Target, the transcription activator GCR1-like domain-containing protein from leotiomyceta (possibly a single domain of it): MAANILSQYSGFQHDPNAPILEEFQRLAALRGWKAGSKRYKTTLRTCLQAESRELFRSDGRLDALQQLCRDVGVHPTPETITSCRKALQNVNVNIIDLIDSRRCGSAVETFRTRVALRNYSKMQGKIYPKQWAKSDDAIRNLLIRMW

Starting antibody Fv, with the heavy and light chains each numbered sequentially: VH: DVQLQESGPSLVKPSQTLSLTCSVTGDTRGILGWSWIRKFPGNRLEYMGFVNIEDSTGYNPSLKSRISITRDTSKNQYYLDLNSVTTEDTATYYCANALLYYWGQGTLVTVSA VL: DIVLTQSPATLSVTPGNSVSLSCRASQSILNFLHWYQQKSHESPRLLIKYASKRMSGIPSRFSGSGSGTDFTLSINSVETEDFGMYFCQQSYSLNLTFGGGTKLEIK

Backbone model:
């Protein structure tokens, strides 16, 4: 399993089963990083990239796409790459929630519209850096639904 | 289970600042933002605003010049400051998570000379 | 502001009968409508989110329907514990607003 980026900080007892933004906030508090600062934003982006790496590798692999479908509550699980991609195109979901479902098994809420997803995300501060996610076709499709 | 509890003065004089604290206990996992709501005499509910995990806020436009919502994560506490109150600010004040799934018990604040 | 108009203001019902409570929005809010119950001396409790999604632990006699501008909360076979205030709330705008409420009381 790839090393967790948060585990690499001396003096920080990372809980790999806790929600990622809560763990990042604990680290930022320990290190004195101010919300909104360049160091805070850059480190958060790197942390989210590291945590989402498996999600970004899922396109083109049936078993990975099937797991993503299960994560977002698509039942029955589609049997082909094409049907998985179709099912995911109709899902509006927060990518940070997907990361947390892998980390701690938390439920992933889906939304009927992108406006609902955006408002949910803003009220909680669950904002994923857009420019990074544009590099992966499966995640790009989810982000188009989320933005 | 998460529990929210409002605390602060029950009586505030006009022109003063109303300051309330929301203390959160129990399982806070997955709760990343906090809101304040008030209920006027006559059962009218008014959303006041939120603060999220990034310290970003959204305020009711009718209150925007007078309101501040802040947090102290080390104490699991969230704060409401409402400046320049009048008797029209008399209400029961509730804190809640940002999505309004979990509400505190409410605290009545009376604004009177 | 998005205005939510609830009707009736008061609804008297004998336990065992069914009722419907109405909420109308001043503009389309898609399905961004939520229903709360508030009993005397209690805080509001979320019953239904996004027009029709019942929250965990809410009895199946509660159901929600509607989209756009017209929404309904239905209570099948009202029980004595159901009496109290019911509010709708929209989240289409980040300036969240509530309806004026419907009081459900024993007939």
């Amino acid at each position: 399993m790839a090393a967790n980026i948060l585990s690499q900080y001396s003096g920080f007892q990372h809980d790999p089963n806790a929600p990622i933004l809560e763990e990042f906030q604990r680290l930022a508090a320990l290190r004195g990083w101010k919300a909104g600062s360049k160091r805070y934003k850059t480190t958060l982006r790197t942390c989210l990239q590291a945590e989402s790496r498996e999600l970004f590798r899922s396109d083109g692999r049936l078993d990975a796409l099937q797991q993503l479908c299960r994560d977002v509550g698509v039942h029955p699980t589609p049997e082909t790459i094409t049907s998985c991609r179709k099912a995911l195109q109709n899902v509006n979901v927060n990518i940070i929630d997907l990361i947390d479902s892998r980390r701690c098994g938390s439920a992933v809420e889906t939304f009927r519209t992108r406006v609902a997803l955006r408002n949910y995300s803003k009220m909680q501060g669950k904002i994923y850096p857009k420019q990074w996610a544009k590099s992966d076709d499966a995640i790009r499709n989810l982000l188009i639904r989320m933005w | 289970d998460v529990q929210l509890q409002e605390s602060g003065p029950s009586l505030v004089k006009p022109s003063q600042t109303l300051s309330l604290t929301c203390s959160v206990t129990g399982d806070t996992r997955g709760i990343l933002g906090w809101s304040w709501i008030r209920k006027f005499p006559g059962n009218r509910l008014e959303y006041m605003g939120f603060v999220n995990i990034e310290d970003s806020t959204g305020y009711n436009p009718s209150l925007k010049s007078r309101i501040s919502i802040t947090r102290d994560t080390s104490k699991n506490q969230y704060y409401l400051d409402l400046n320049s109150v009048t008797t029209e600010d008399t209400a029961t004040y509730y804190c809640a998570n940002a999505l309004l799934y979990y509400w505190g018990q409410g605290t009545l604040v009376t604004v009177s000379a | 502001d998005i205005v939510l108009t609830q009707s009736p203001a008061t609804l008297s019902v004998t336990p065992g009968n069914s009722v419907s409570l109405s909420c109308r929005a001043s503009q389309s809010i898609l399905n961004f409508l939520h229903w709360y119950q508030q009993k005397s001396h209690e805080s509001p409790r979320l019953l239904i989110k996004y027009a029709s999604k019942r929250m965990s632990g809410i009895p199946s006699r509660f159901s929600g329907s509607g989209s756009g501008t017209d929404f309904t909360l239905s209570i099948n076979s009202v029980e004595t514990e159901d009496f109290g205030m019911y509010f709708c709330q929209q989240s289409y705008s980040l300036n969240l607003t509530f309806g004026g409420g419907t009081k459900l009381e024993i007939k």

None of these binders has been made or assayed, so every structure and binding effect described here is a prediction.

## Step 1: CDR-L3

Light Y92F and light L94G together are predicted to diminish binding. In the starting design, light Y92 hydrogen bonds through its backbone to target N119, and light L94 rests against N119 and M123 on the same target helix. The variant cannot be placed reliably on the target, so its contacts are unknown. Phenylalanine could keep a backbone bond, whereas glycine removes the leucine side chain and loosens the loop. That makes light L94G the likelier cause, though this step does not separate the two. The starting design remains the template, the best design so far.

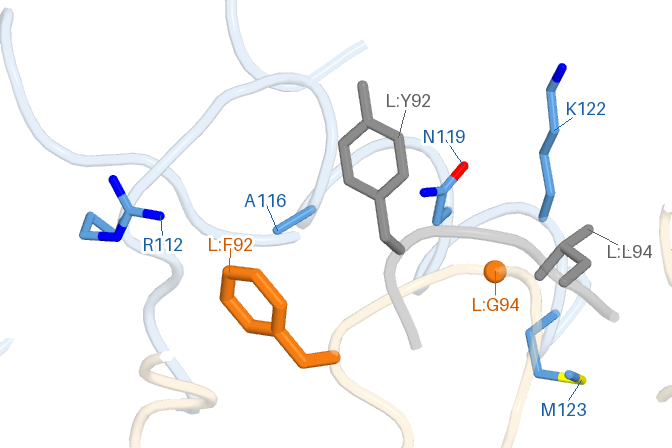
Light L94G and Y92F near target N119, K122 and M123, with old side chains in gray, new ones in orange and target residues in blue. Here and below, any dashes link polar atoms that lie close in one sampled model; some don't hold up in repeat predictions, and the text doesn't count them.

## Step 2: CDR-H1 and CDR-H3

The calculation disfavors the pairing of heavy G30Q with heavy L99I. Heavy G30 makes a backbone hydrogen bond to target E22, while heavy L99 lies against target Y120 and Q124. The variant's position on the target is again uncertain. Glutamine may not tolerate a backbone shape that glycine allows, and isoleucine branches closer to the backbone than leucine, so either could disturb the fit. Neither is kept.

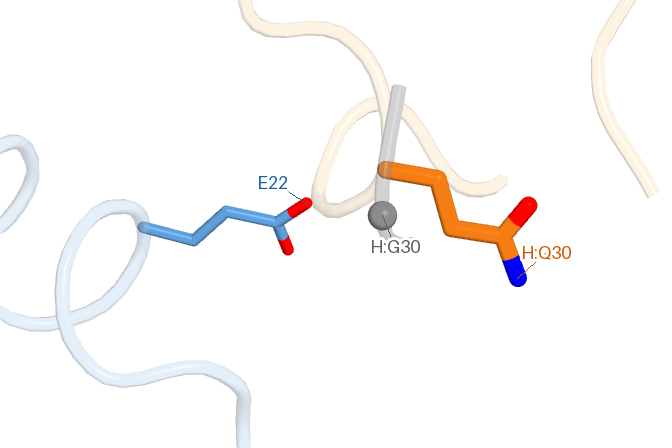
Heavy G30Q beside target E22.

## Step 3: CDR-L1

Light N31E is predicted to boost binding greatly. The asparagine already touches R112, in a target loop, but carries no charge. Glutamate preserves that contact and adds a salt bridge to the arginine. Placing a negative charge beside this positive side chain is the likely source of the gain, and light E31 enters the template.

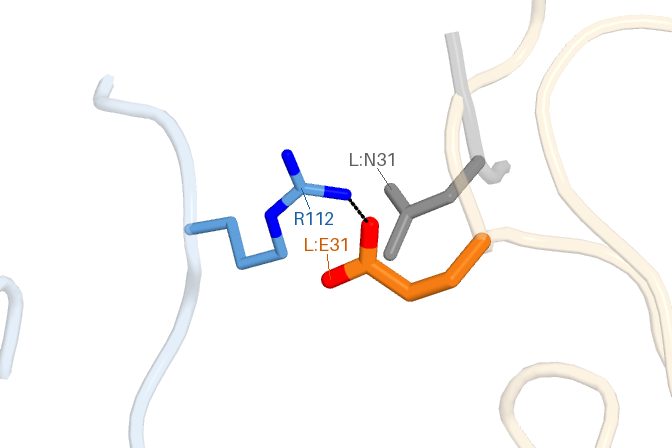
Light N31E beside target R112.

## Step 4: CDR-H2

With heavy I53H, the antibody is a far poorer predicted binder. The isoleucine sits against target Q25 and G125. Histidine stays in touch with G125 and hydrogen bonds to both Q25 and the G125 backbone, but its neighbors suffer: heavy N52 loses contact with target Q124, and heavy E54 loses its hydrogen bond and packing with target Y40. The polar ring appears to gain its bonds at the expense of the whole loop's fit. The template keeps isoleucine.

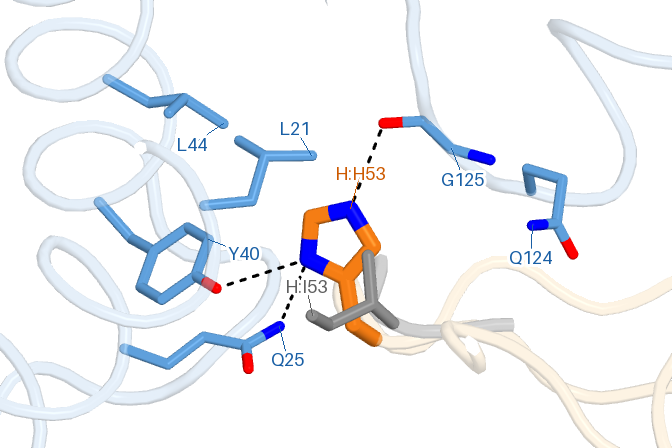
Heavy I53H among target residues including Q25, Y40, Q124 and G125.

## Step 5: CDR-H1 and CDR-L1

Combining heavy I31P with light E31L gives a design predicted to bind much more weakly. In the template, heavy I31 only grazes target E22, while light E31 forms the salt bridge to target R112. No dependable binding geometry emerges for the variant. Leucine cannot supply the charge that seemed so useful in step 3, and proline may distort CDR-H1 next to the backbone bond from heavy G30. Their shares of the loss are unknown, and both are dropped.

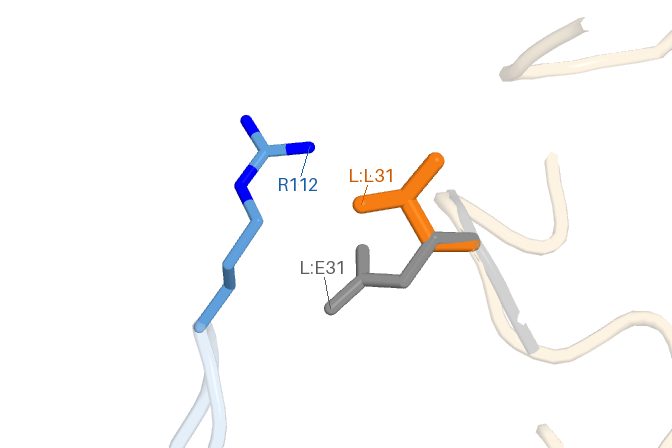
Light E31L beside target R112, with the variant laid onto the earlier design's pose.

## Step 6: CDR-H2 and CDR-L1

Heavy N52E plus light L30A is strongly disfavored by the calculation. Heavy N52 hydrogen bonds to the backbone of target K122 and lies against Q124 and G125. Glutamate retains the packing but loses the bond, plausibly because it cannot donate to a backbone carbonyl as an amide can. Alanine at light 30 gives up the leucine's steady contact with target T113. Heavy L32 picks up target L21, but this apparently does not make up for the losses in the two loops. The template is unchanged.

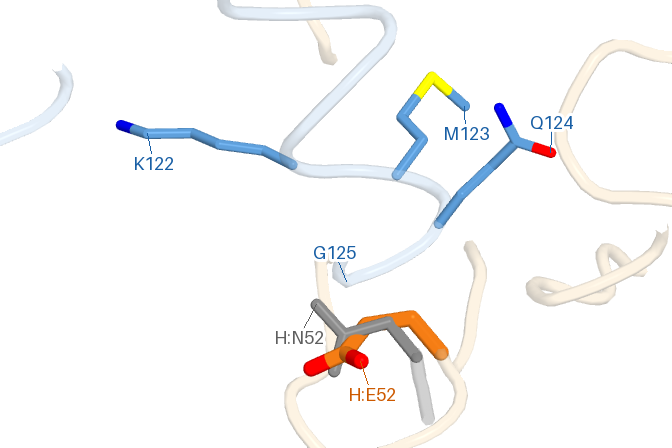
Heavy N52E near target K122, M123, Q124 and G125.

## Step 7: CDR-H2 and CDR-L3

Heavy D55E with light Y92F leaves predicted binding about the same. The longer glutamate turns a marginal contact with target A35 into a fuller one, and heavy L32 gains contact with target L21. Light F92 keeps the backbone hydrogen bond to target N119. The tyrosine hydroxyl therefore looks dispensable, which adds to the suspicion of light L94G in step 1. Neither mutation is carried forward.

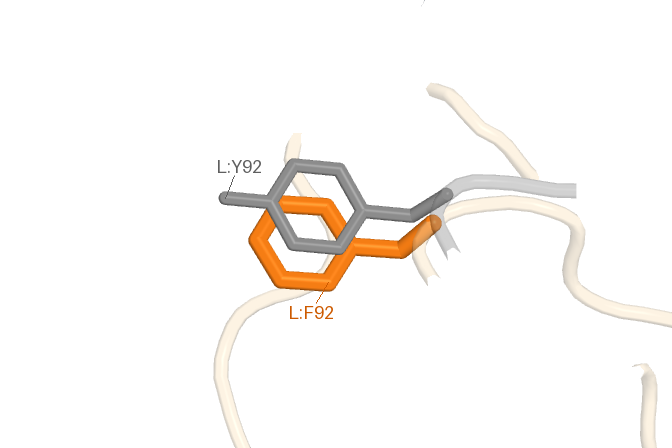
Light Y92F, with no target residue close enough to be drawn.

## Step 8: CDR-H1 and CDR-H2

The variant carrying heavy L32F and heavy E54L is predicted to bind more tightly. Heavy L32 touches target E22, Q124 and K126; phenylalanine keeps the last two and exchanges E22 for the nonpolar P19 and L21. At heavy 54, leucine gives up the glutamate's hydrogen bond and packing with target Y40, meets target L44 instead, and stays against G125. Further contacts form between heavy I53 and target E22, light Y92 and target V115, and light L94 and target K122.

Both mutations bring hydrophobic side chains to hydrophobic target residues, which may outweigh the lost hydrogen bond. Neither can be credited alone, and both join the template.

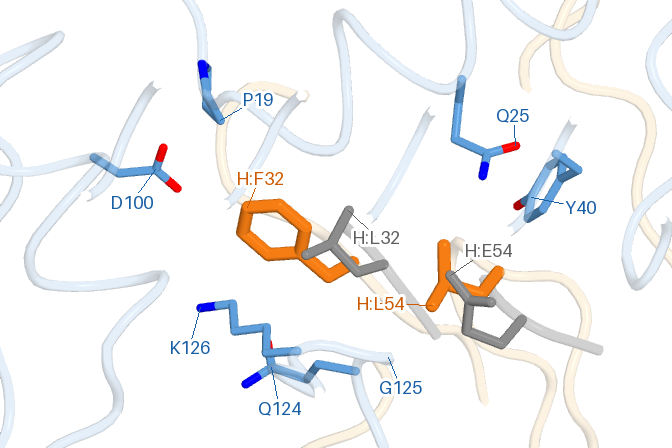
Heavy L32F and E54L among target residues including P19, Y40, Q124, G125 and K126.

## Step 9: CDR-H1

Introducing heavy F32Y and heavy G33S yields a poorer predicted binder. Tyrosine keeps target L21, Q124 and K126 but trades P19 for E22. Serine, replacing a glycine that hardly reaches target M123, hydrogen bonds to the M123 backbone and to Q124. Heavy L54 gains target Y40, while light Y92 loses target V115. Burying two hydroxyls may cost more than the new bonds return, although the contacts do not settle the cause. The template stays as it is.

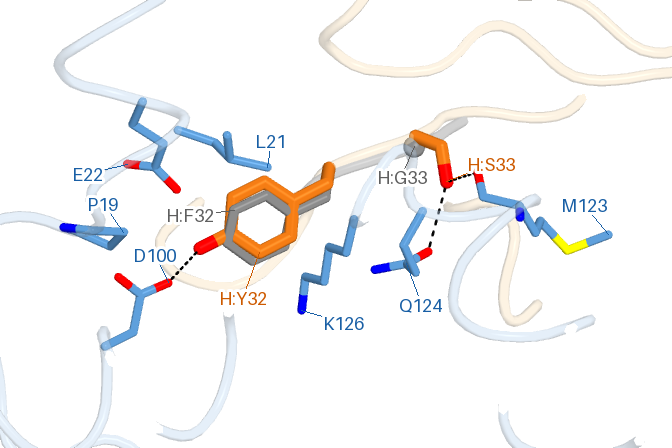
Heavy F32Y and G33S near target residues including P19, L21, E22, M123 and Q124.

## Step 10: CDR-H2

Predicted binding is diminished by heavy F50V. The phenylalanine ring lies against target M123, which the much shorter valine scarcely reaches. Light L96 comes into contact with the methionine, but seems an inadequate replacement. An aromatic ring is a good partner for methionine's flexible, sulfur-containing side chain, and heavy F50 is retained.

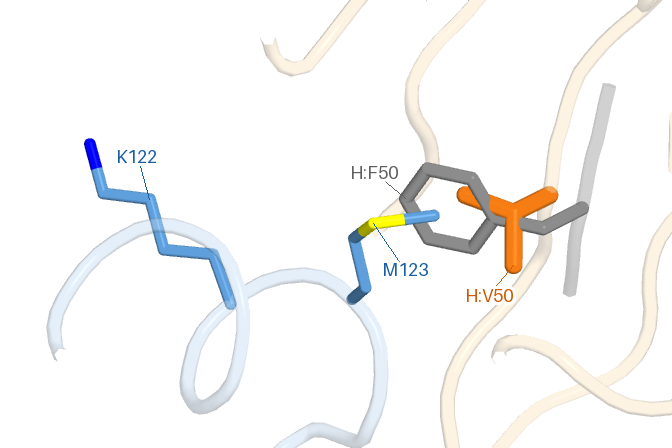
Heavy F50V near target K122 and M123.

## Step 11: CDR-H3

Heavy L99N is predicted to make the antibody bind more weakly. Leucine rests against target Y120 and Q124, a helical turn apart. Asparagine loses Y120, only brushes Q124 and forms no compensating hydrogen bond. The two residues are similar in size, so the result suggests that this site needs a nonpolar surface. Leucine stays in the template.

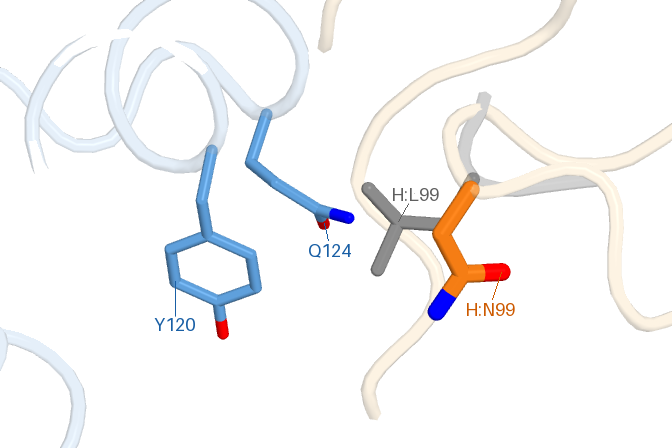
Heavy L99N near target Y120 and Q124.

## Step 12: CDR-L1

Light L30V together with light F32V is favored by the calculation. In the current template, light L30 makes only glancing contact with target T113, and valine sits against it more fully. Light F32 covers target T113, V115 and A116, whereas its replacement just brushes A116. Light L96 also gains contact with target M123. The contacts do not readily explain a gain, since so much ring packing disappears; smaller side chains may let the light chain settle more comfortably. Both valines pass into the template.

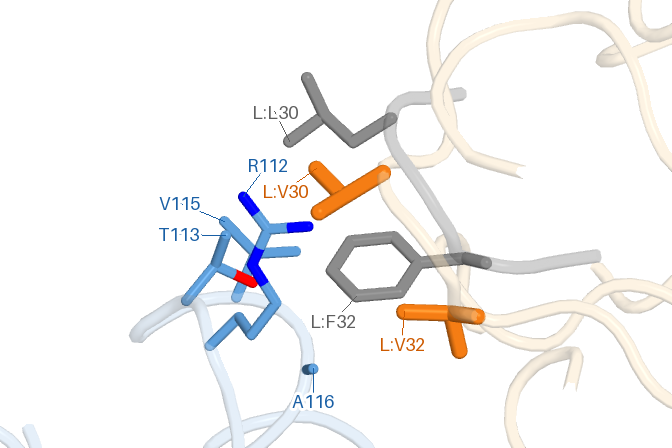
Light F32V and L30V near target R112, T113, V115 and A116.

## Step 13: CDR-L1

Light E31D makes no appreciable difference to predicted binding. In this template the glutamate still touches target R112, although the salt bridge is no longer seen. Aspartate keeps the contact and restores the bridge. Read alongside step 3, this suggests that a negative charge near the arginine matters more than the exact geometry of the pair. The template keeps light E31.

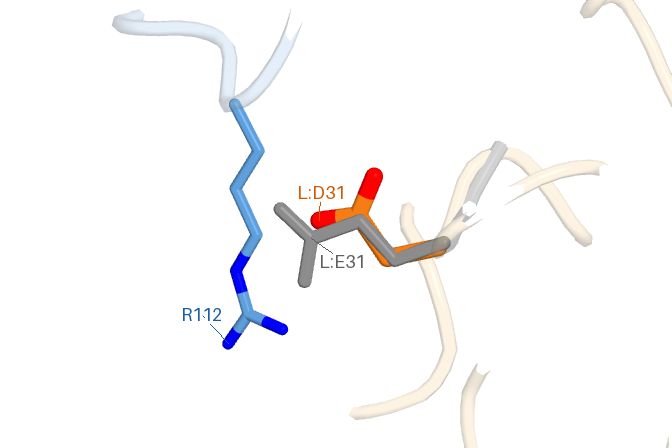
Light E31D beside target R112.

## Step 14: CDR-H1 and CDR-H2

Heavy T28H and heavy N52I produce a poorer predicted binder. Position 28 stays at the fringe of target E22 with either residue. Isoleucine at 52 loses the hydrogen bond to the target K122 backbone and only skims K122, M123 and G125. Around it, heavy F32 exchanges target Q124 for E22, heavy F50 loses target K122, and heavy I53 loses target E22, while light E31 gains a hydrogen bond to the target R112 backbone.

As in step 6, replacing heavy N52 accompanies a decline. This points to its amide as an anchor for the loop, though neither step changes it alone. Both mutations are set aside.

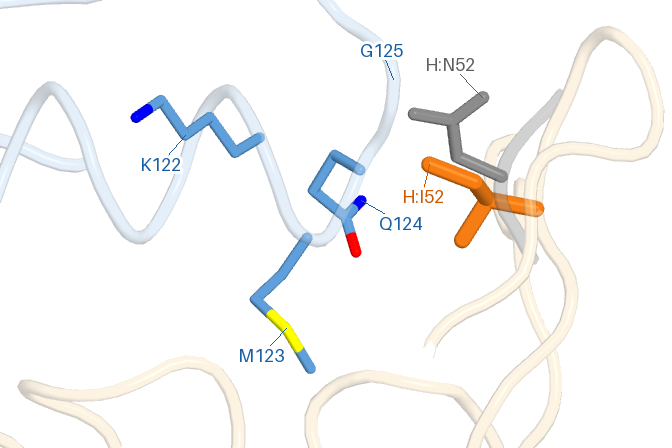
Heavy N52I near target K122, M123, Q124 and G125.

## Step 15: CDR-L3

Predicted binding is essentially unchanged by light S93D. Serine and aspartate both make only marginal contact with target N119, and the added charge finds no partner on the target. The template keeps serine.

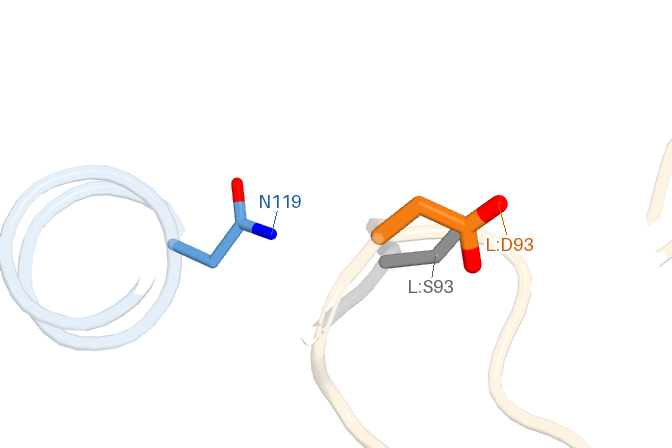
Light S93D near target N119.

## The resulting design and the target's preferences

The best design is the template from step 12, carrying heavy L32F and E54L and light L30V, N31E and F32V. It is a far better predicted binder than the starting antibody, and its interface is modelled with confidence.

Final sequence: VH: DVQLQESGPSLVKPSQTLSLTCSVTGDTRGIFGWSWIRKFPGNRLEYMGFVNILDSTGYNPSLKSRISITRDTSKNQYYLDLNSVTTEDTATYYCANALLYYWGQGTLVTVSA VL: DIVLTQSPATLSVTPGNSVSLSCRASQSIVEVLHWYQQKSHESPRLLIKYASKRMSGIPSRFSGSGSGTDFTLSINSVETEDFGMYFCQQSYSLNLTFGGGTKLEIK

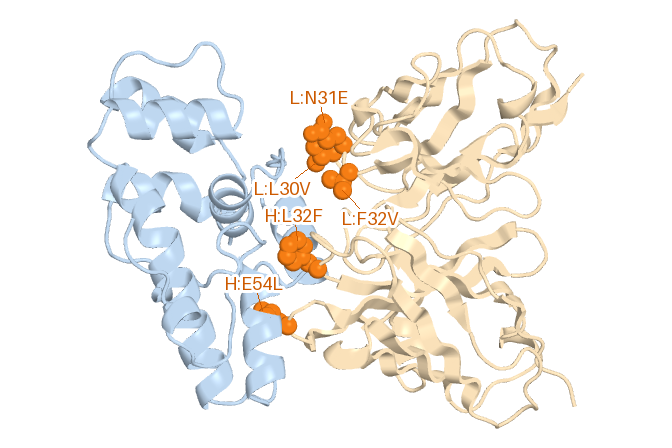
The whole final complex, with the target in pale blue, the binder in pale orange and the side chains that differ from the start as orange spheres.

The predictions favor nonpolar cover over the target helix that runs through V115 to Q124. Heavy F50 and A98 and light L94 and L96 surround target M123, while heavy L99 meets Y120 and Q124. Single mutations support a large ring at heavy 50 and a hydrophobic side chain at heavy 99. The neighboring patch also appears to prefer hydrophobic residues, with heavy F32 at target P19 and L21, heavy I53 at L21, E22 and Q25, and heavy L54 at L44 and G125.

On the light chain, the calculation favors an acidic residue at position 31 facing target R112, with glutamate and aspartate about equal, flanked by the valine pair at 30 and 32. The model also retains hydrogen bonds from the heavy N52 side chain to the target K122 backbone, from the heavy G30 backbone to target E22, and from the light Y92 backbone to target N119. Salt bridges link light K49 and K53 to target E109 and heavy R29 to target D15, though no step probes them.

The predictions argue against shrinking heavy F50, making heavy 99 polar, or putting histidine at heavy 53. Less certainly, because the mutations came in pairs, they discourage replacing heavy N52 or G30, stripping the side chain from light L94, or adding hydroxyls at heavy 32 and 33. On this target, extra hydrogen bonds do not by themselves make a better predicted binder, and close nonpolar packing with a well-placed charge fares better.